# Nanobody mutations against small ribosomal subunit protein bS6

The target was small ribosomal subunit protein bS6 from a Candidatus Saccharibacteria bacterium.

Target sequence: MRNYEIAVVLHPDLEIDLAATLEKIENIITKNGGKINKKDNWGKRKLAYKINKQDWGIYVFYEVSIDGVKVNKINQTLRITEEVMRYLIVSLENIRYINKPQKKSTTKPKASKEVKETKEGDKE

Starting nanobody, numbered sequentially: QVQLQESGGGLVQPGGSLRLSCAASGDISNIYLVGWYRQAPGHQRELVAVKTVGSSAFYTESVKGRFTISRDNARKMVYLQMNSLKPEDTAVYYCNAIDIVRAFSGSSDYDYWGQGTQVTVSS

Modelled complex:
Amino acid sequence: MRNYEIAVVLHPDLEIDLAATLEKIENIITKNGGKINKKDNWGKRKLAYKINKQDWGIYVFYEVSIDGVKVNKINQTLRITEEVMRYLIVSLENIRYINKPQKKSTTKPKASKEVKETKEGDKE
Amino acid sequence: QVQLQESGGGLVQPGGSLRLSCAASGDISNIYLVGWYRQAPGHQRELVAVKTVGSSAFYTESVKGRFTISRDNARKMVYLQMNSLKPEDTAVYYCNAIDIVRAFSGSSDYDYWGQGTQVTVSS
């Protein structure tokens, strides 16, 4: 079992019945043996650019414990979950993005680039 | 835009303690992860501690039980309490913050870094 944070950005229209959507996401985690240790609902927030023609998204964060061999199944399922516009799965043990390229360490800090959107991969 | 400034570094004897502070300015409402990294001469920068928006904190193995990261969003502060310091803890320590909205948007400028503060543990 390893510790992850799963961050999701949901379509803003889901605000009306958010509980049903969150239950769906939580079941994806628990069906794969994940334990949800904490949930943090940031609510509706303005996006940096339009996603699916939306200016807003609903942000929810889960701190979870998942067997490392099972995390890829959760990644694959979230990738095809229509309610989720974007997601990140972050290994908290070494701050590694499961669904994005890893950033390389350097000899000095940098304000550098090379983060790909998680939803970008949903369209395999 | 978020700007980060570290303070609290200095010279300390082995076994001593220091508390590093990181002051954030600007809009921190989208800051999701905060952390401390360090870099010793001739080494690559390494993760020391990270804290989520929740209560969870994670530490590299060599500092577990000695260092504590904490976060005060009301004051826009991140702290690293360093106890039982050893010569191998000597490094420049950097504060880091991750903006989740920029990260989701695909921006490569989703992370913010301070300028660093020197910690020296003299044997």

Nothing was measured experimentally; all structures and binding effects were computational predictions.

## F58→Y + S107→T

This mutant was predicted to bind tighter than the starting design and became the current lead. In CDR2, F58 had rested against target N3, L92 and E93. Y58 kept the first two contacts in a shifted pose and hydrogen-bonded to target E63. CDR3 position 107 made no lasting contact either way, so the added hydroxyl at 58 was the likelier contributor.

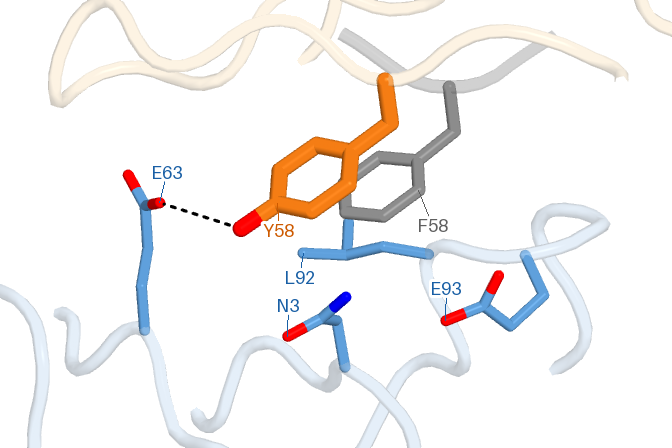
F58→Y near target N3, E63, L92 and E93, with the old side chain gray, the new one orange and target residues blue. Each close-up shows one of several predicted models, with close polar atoms joined by dashes; some don't hold up in repeat predictions, and the text doesn't count them.

## L33→Y + G54→A + I98→P + F104→Y

Modelling marked this combination as strongly affinity-reducing against the current lead. No reliable pose emerged to explain why. In CDR3, F104 had lain against target A7, V9, Y59 and R86–L88, a largely nonpolar patch that may have accommodated a hydroxyl poorly. Proline at 98 could also have distorted that loop.

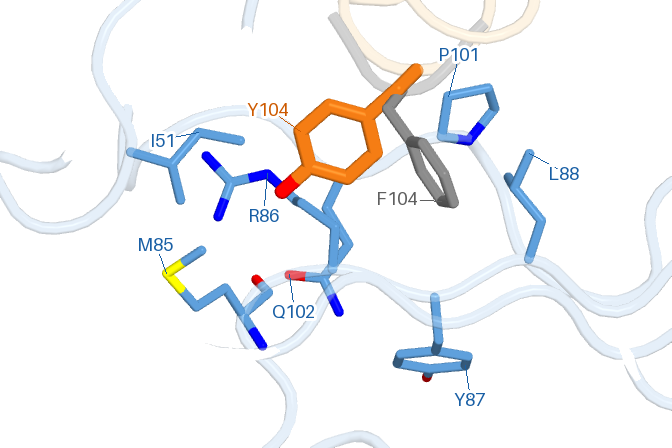
F104→Y laid onto the earlier pose, near target I51, R86, Y87 and L88.

## T52→P + A103→V

Owing to these mutations, the modelled complex weakened relative to the current lead. In CDR2, T52 had hydrogen-bonded to target E63 and touched L92, whereas proline, lacking a donor, only grazed them. CDR3 position 103 stayed peripheral, which pointed to the lost bond as the likelier cost.

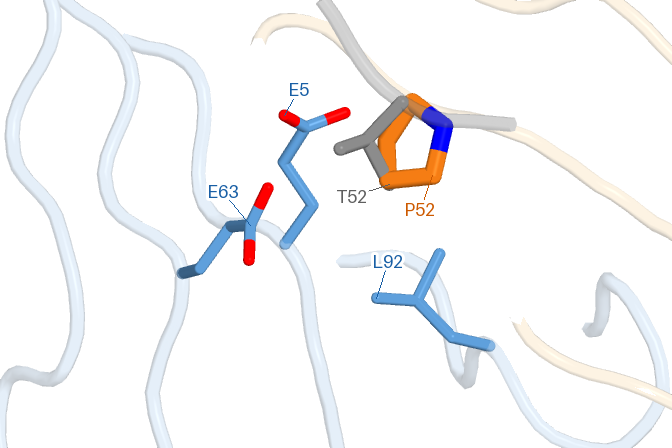
T52→P near target E5, E63 and L92, with the old binder laid onto the new pose.

## S56→V + Y58→P + A103→I

For this mutant, predicted binding fell below that of the current lead. The CDR2 hydroxyls of S56 and Y58 had both bonded to target E63, and their replacements offered only nonpolar contact. As the pose moved, binder T52 switched to target E5 and binder S55 picked up E63, apparently without making up the loss. I103 found no stable partner.

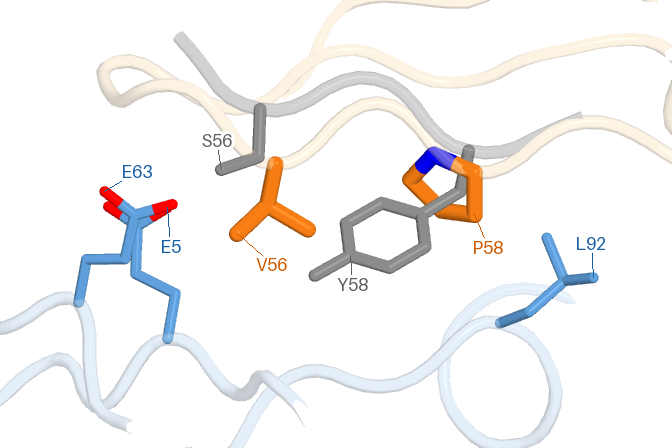
Y58→P + S56→V near target E5, E63 and L92, with the old binder laid onto the new pose.

## I31→A + G54→D + G106→Y

These mutations pushed predicted binding downward from the current lead. In CDR3, Y106 gained a hydrogen bond to target R86, while A31 in CDR1 gave up a faint contact with target W42. D54 brought a CDR2 carboxylate close to target D40 and E63, and that repulsion plausibly outweighed the new bond.

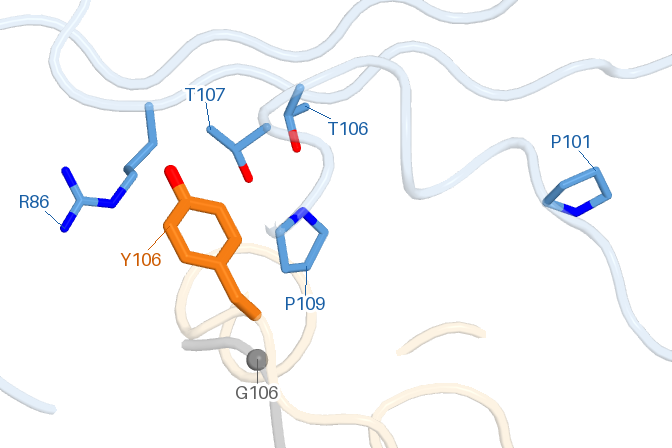
G106→Y near target R86, P101 and T107.

## Y32→F + T52→V + S56→P + G106→P

This mutant was predicted to bind far more weakly than the current lead, and its pose was too uncertain to interpret. It lost three hydroxyls, including those of T52 and S56 that had bonded to target E63. Two new prolines may also have constrained CDR2 and CDR3 unfavorably.

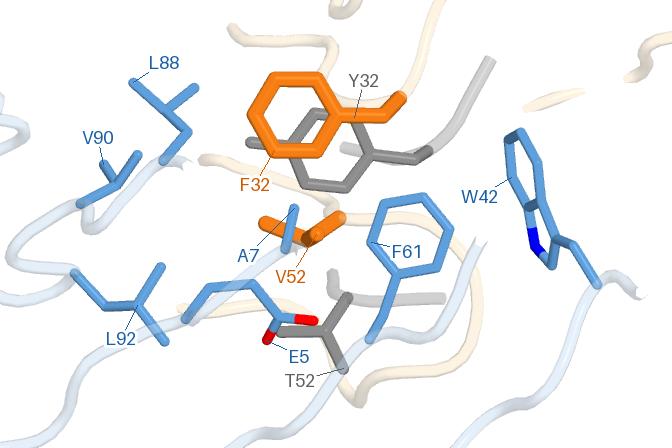
Y32→F + T52→V near target E5, W42, F61 and L92.

## I31→R + G54→D + S56→I + G106→A

This set was computed to be strongly affinity-reducing against the current lead. R31 formed salt bridges with target E5, D40 and E63, but the pose shifted, pulling binder Y32 off target E5 and F61 and binder V53 off target W42. D54 again sat near target D40, and I56 could not bond to target E63. A106 remained marginal. The salt bridges apparently did not repay these losses.

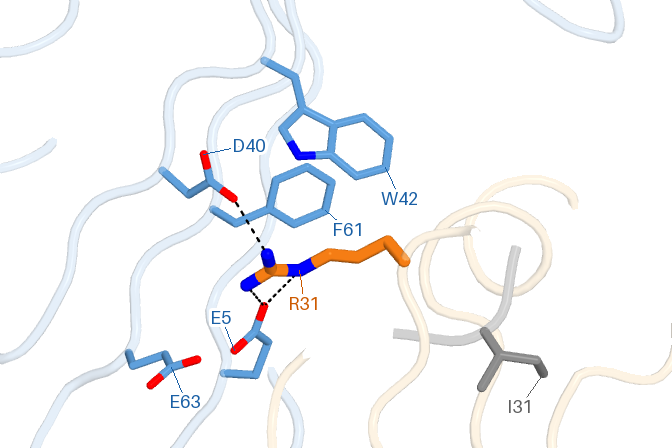
I31→R near target E5, D40, W42 and E63, with the old binder laid onto the new pose.

## I31→P + Y32→R + G106→E

With these mutations, the predicted complex was weaker than the current lead's. In CDR1, Y32 had covered target E5, W42 and F61. R32 paired with target E5 and D40 and kept F61, but lost W42, and binder V53 left both aromatics. P31 and E106 added little. Trading aromatic packing for charge pairing seemed a poor exchange.

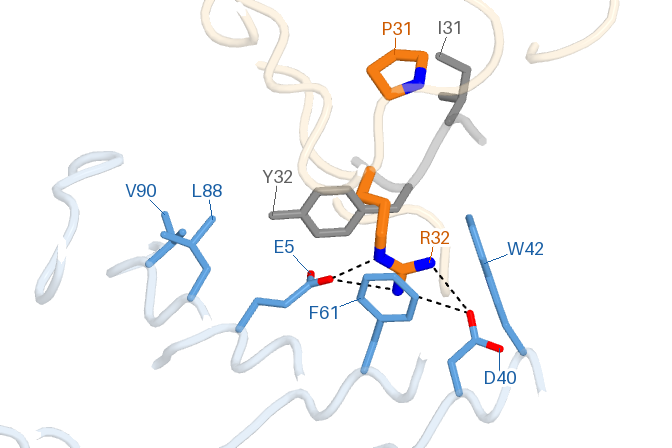
Y32→R + I31→P near target E5, D40, W42 and F61.

## Y58→D + I98→Y + I100→K

For this mutant, predicted binding deteriorated sharply from the current lead, leaving no dependable pose. In CDR3, I100 had nestled against target W42, Y59 and F61, probably a costly place to bury lysine. D58 also replaced a hydrogen-bond donor to target E63 with a like charge.

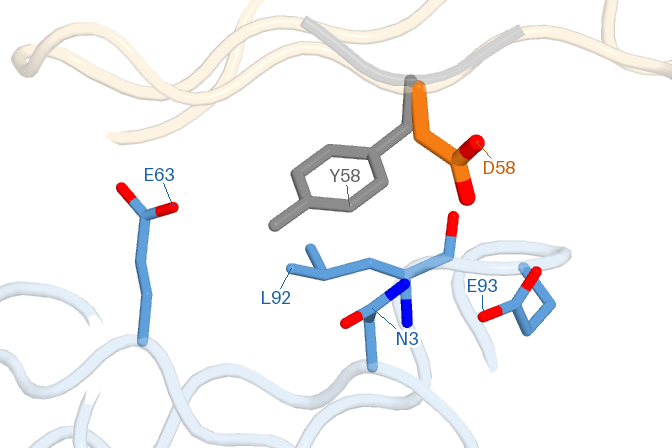
Y58→D laid onto the earlier pose, near target N3, E63, L92 and E93.

## T52→R + S56→H + F104→V

These mutations drove predicted binding far below the current lead. V104 held none of the contacts F104 had made around target V9 and L88, perhaps because valine was too short. R52 formed salt bridges with target E5 and D40, but neither it nor H56 kept a bond to target E63. Binder L47 and V50 also came away from target I95.

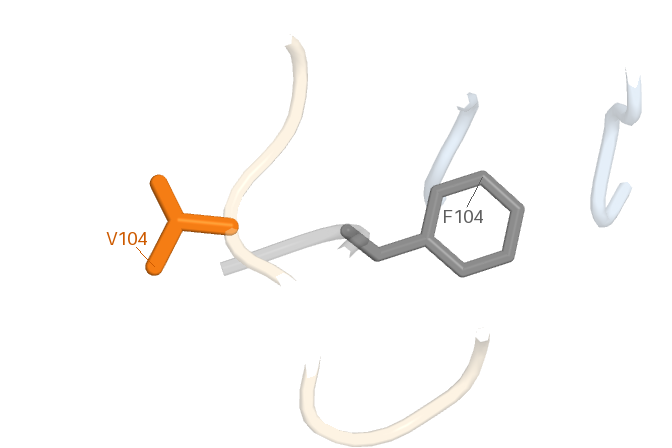
F104→V, with the old binder laid onto the new pose and no target residue near enough to draw.

## I31→Y + L33→V + V53→A + S56→G

Compared with the current lead, this mutant was expected to bind much more weakly. Y31 reached target W42, F61 and R45, V33 touched target I95, and A53 and G56 made backbone bonds to target E5 and E63. However, A53 lost target W42, and binder I100 lost both W42 and F61, suggesting that the new contacts had displaced more valuable ones.

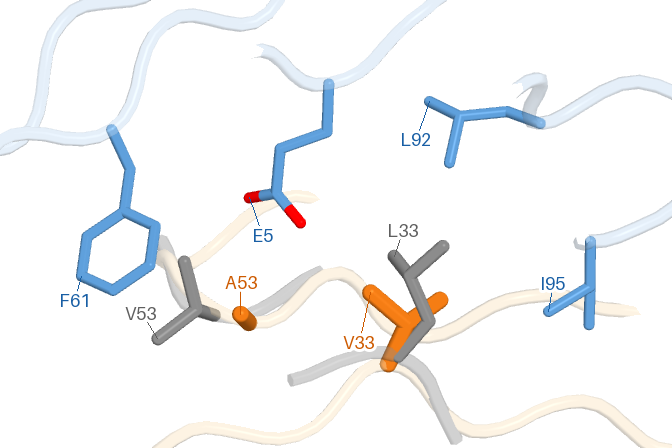
V53→A + L33→V near target E5, F61, L92 and I95, with the old binder laid onto the new pose.

## I31→F + F104→L + T107→S

This combination was predicted to enhance affinity and replaced the current lead. L104 kept the contacts of F104 except target A7, so the patch did not appear to need an aromatic ring. F31 only brushed target W42, as isoleucine had, and the restored S107 grazed target Y49. The contacts did not clearly explain the gain.

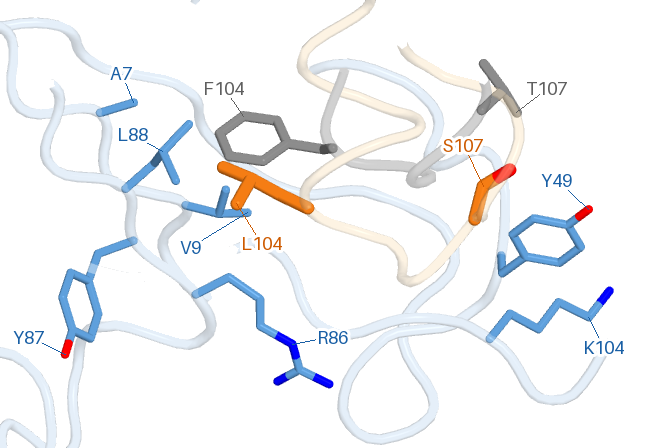
F104→L + T107→S near target A7, V9, Y49 and L88.

## T52→S + G54→L + A103→L + S108→E

Owing to these mutations, the modelled complex strengthened, and this mutant took over as the current lead. G54 had offered only a backbone bond to target K38. L54 kept it and lay across target E5, K38, D40, F61, Y62 and E63, plausibly filling unused space without aspartate's repulsion.

In the shifted pose, S52 bonded to target E5 instead of E63, binder S56 bonded to both, and framework Y37 reached target N99. L103 and E108 made little or no contact, so CDR2 was the likelier source of the gain.

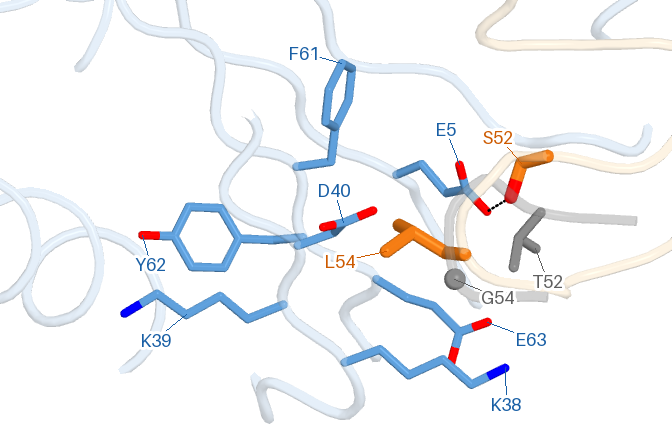
G54→L + T52→S near target E5, K38, D40, F61 and E63.

## N30→Y + L104→I

For this mutant, predicted binding fell steeply from the current lead. In CDR1, Y30 exchanged the N30 bond to target R45 for one to the target K46 backbone. I104 still touched target V9 and L88 and added R86. The pose moved, however, breaking the bonds from binder Y37 to target N99 and binder S56 to target E5. Either mutation could have been responsible.

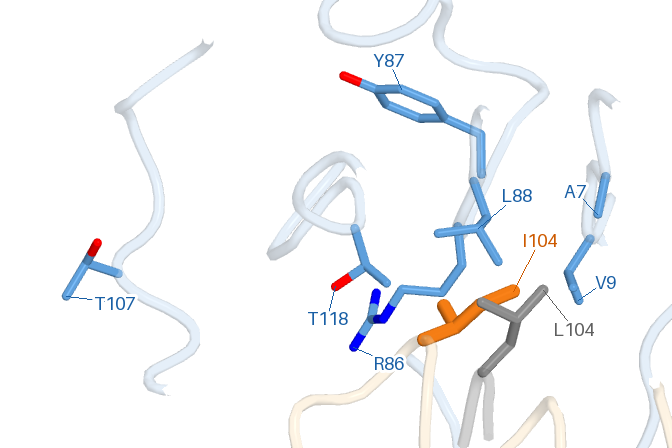
L104→I near target V9, R86, Y87 and L88.

## L103→E + S107→V

This pair pushed predicted binding well below the current lead, a large drop. Unlike the peripheral leucine, E103 hydrogen-bonded to target Y97 and formed a salt bridge with target K100. V107 touched target Y49 as serine had. Binder Y37 and S56 again lost their bonds to target N99 and E5, so the new pairing may have drawn the nanobody out of position.

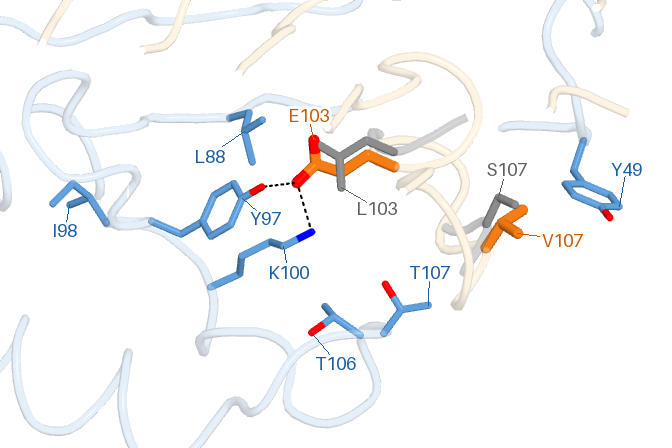
L103→E + S107→V near target Y49, L88, Y97 and K100.

## S56→Y + Y58→F + R102→I + L104→I

This mutant was modelled to bind far more weakly than the current lead. Y56 abandoned target E5 and E63 for L92 and I95, and F58 slid to target I95 and R96. I104 moved from target V9 and L88 toward the loop around Y49, while I102 lacked a partner. CDR1 also lost its bonds to target R45, suggesting a broadly misaligned interface.

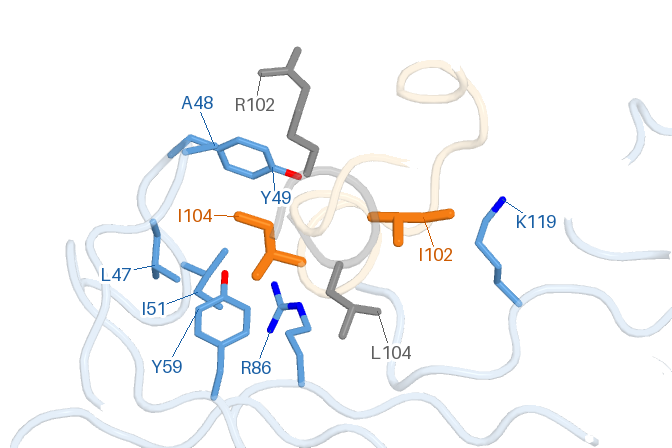
L104→I + R102→I near target L47, Y49, I51 and R86.

## L103→F + S105→Q

This CDR3 pair was predicted to reduce affinity relative to the current lead. F103 pressed more closely against target L88 and I98, and Q105 extended serine's contacts to target L47 and I51, adding a bond to the Y49 backbone. Yet binder L104 lost target V9, and packing around target N99 loosened. The bulkier side chains may have unseated the loop.

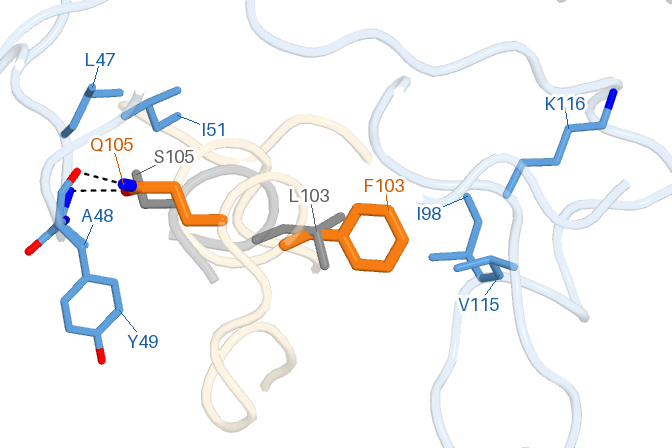
S105→Q + L103→F near target L47, A48, Y49, I51 and I98.

## S29→L + S52→Y + S56→W + N96→Y

With these mutations, the predicted complex weakened greatly against the current lead. Y52 and W56 packed around target L92 but gave up the serines' bonds to target E5 and E63. Y96 lost the N96 bond to target N99, as did framework Y37. L29 kept its backbone bond to target R45. The added bulk seemed a poor substitute for short polar contacts.

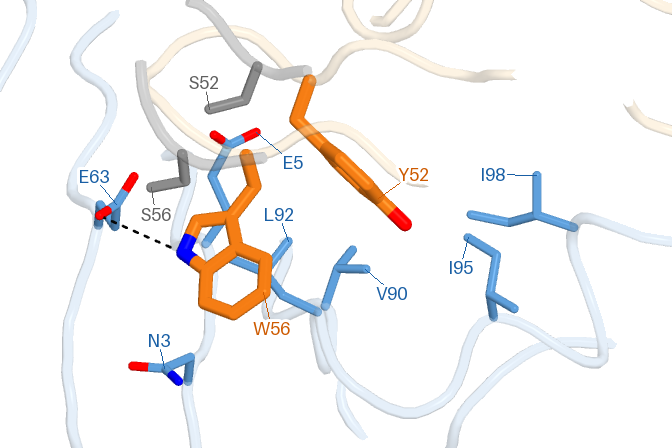
S56→W + S52→Y near target N3, E5, E63 and L92.

## The resulting design

The best design overall carried I31→F + T52→S + G54→L + F58→Y + A103→L + F104→L + S108→E. It was predicted to bind far better than the starting nanobody, with a confidently modelled interface.

Final sequence: QVQLQESGGGLVQPGGSLRLSCAASGDISNFYLVGWYRQAPGHQRELVAVKSVLSSAYYTESVKGRFTISRDNARKMVYLQMNSLKPEDTAVYYCNAIDIVRLLSGSEDYDYWGQGTQVTVSS

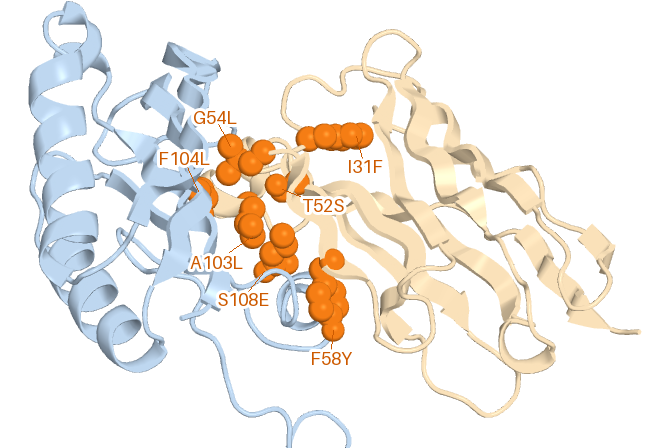
The final complex, with the target pale blue, the binder pale orange and side chains that differ from the start as orange spheres.

## What the predictions favored

Although no mutation was tested alone, the predictions favored small hydroxyl side chains at binder 52 and 56 facing target E5 and E63, leucine at 54 beside target K38 and F61, and tyrosine at 58 against target L92.

The preferred nonpolar contacts placed binder Y32, V53 and I100 on the target's W42, Y59 and F61 surface, binder L33 and V50 on target I95, and binder L104 on target V9 and L88. Polar anchors ran from binder N30 to target R45, binder Y37 and N96 to target N99, and binder S105 to the target A48 backbone.

The predictions disfavored mutants with aspartate near target D40 or E63, new prolines, any replacement of binder S56, or valine, isoleucine or tyrosine at binder 104. Added salt bridges and bulk fared poorly when they came at the expense of these established contacts.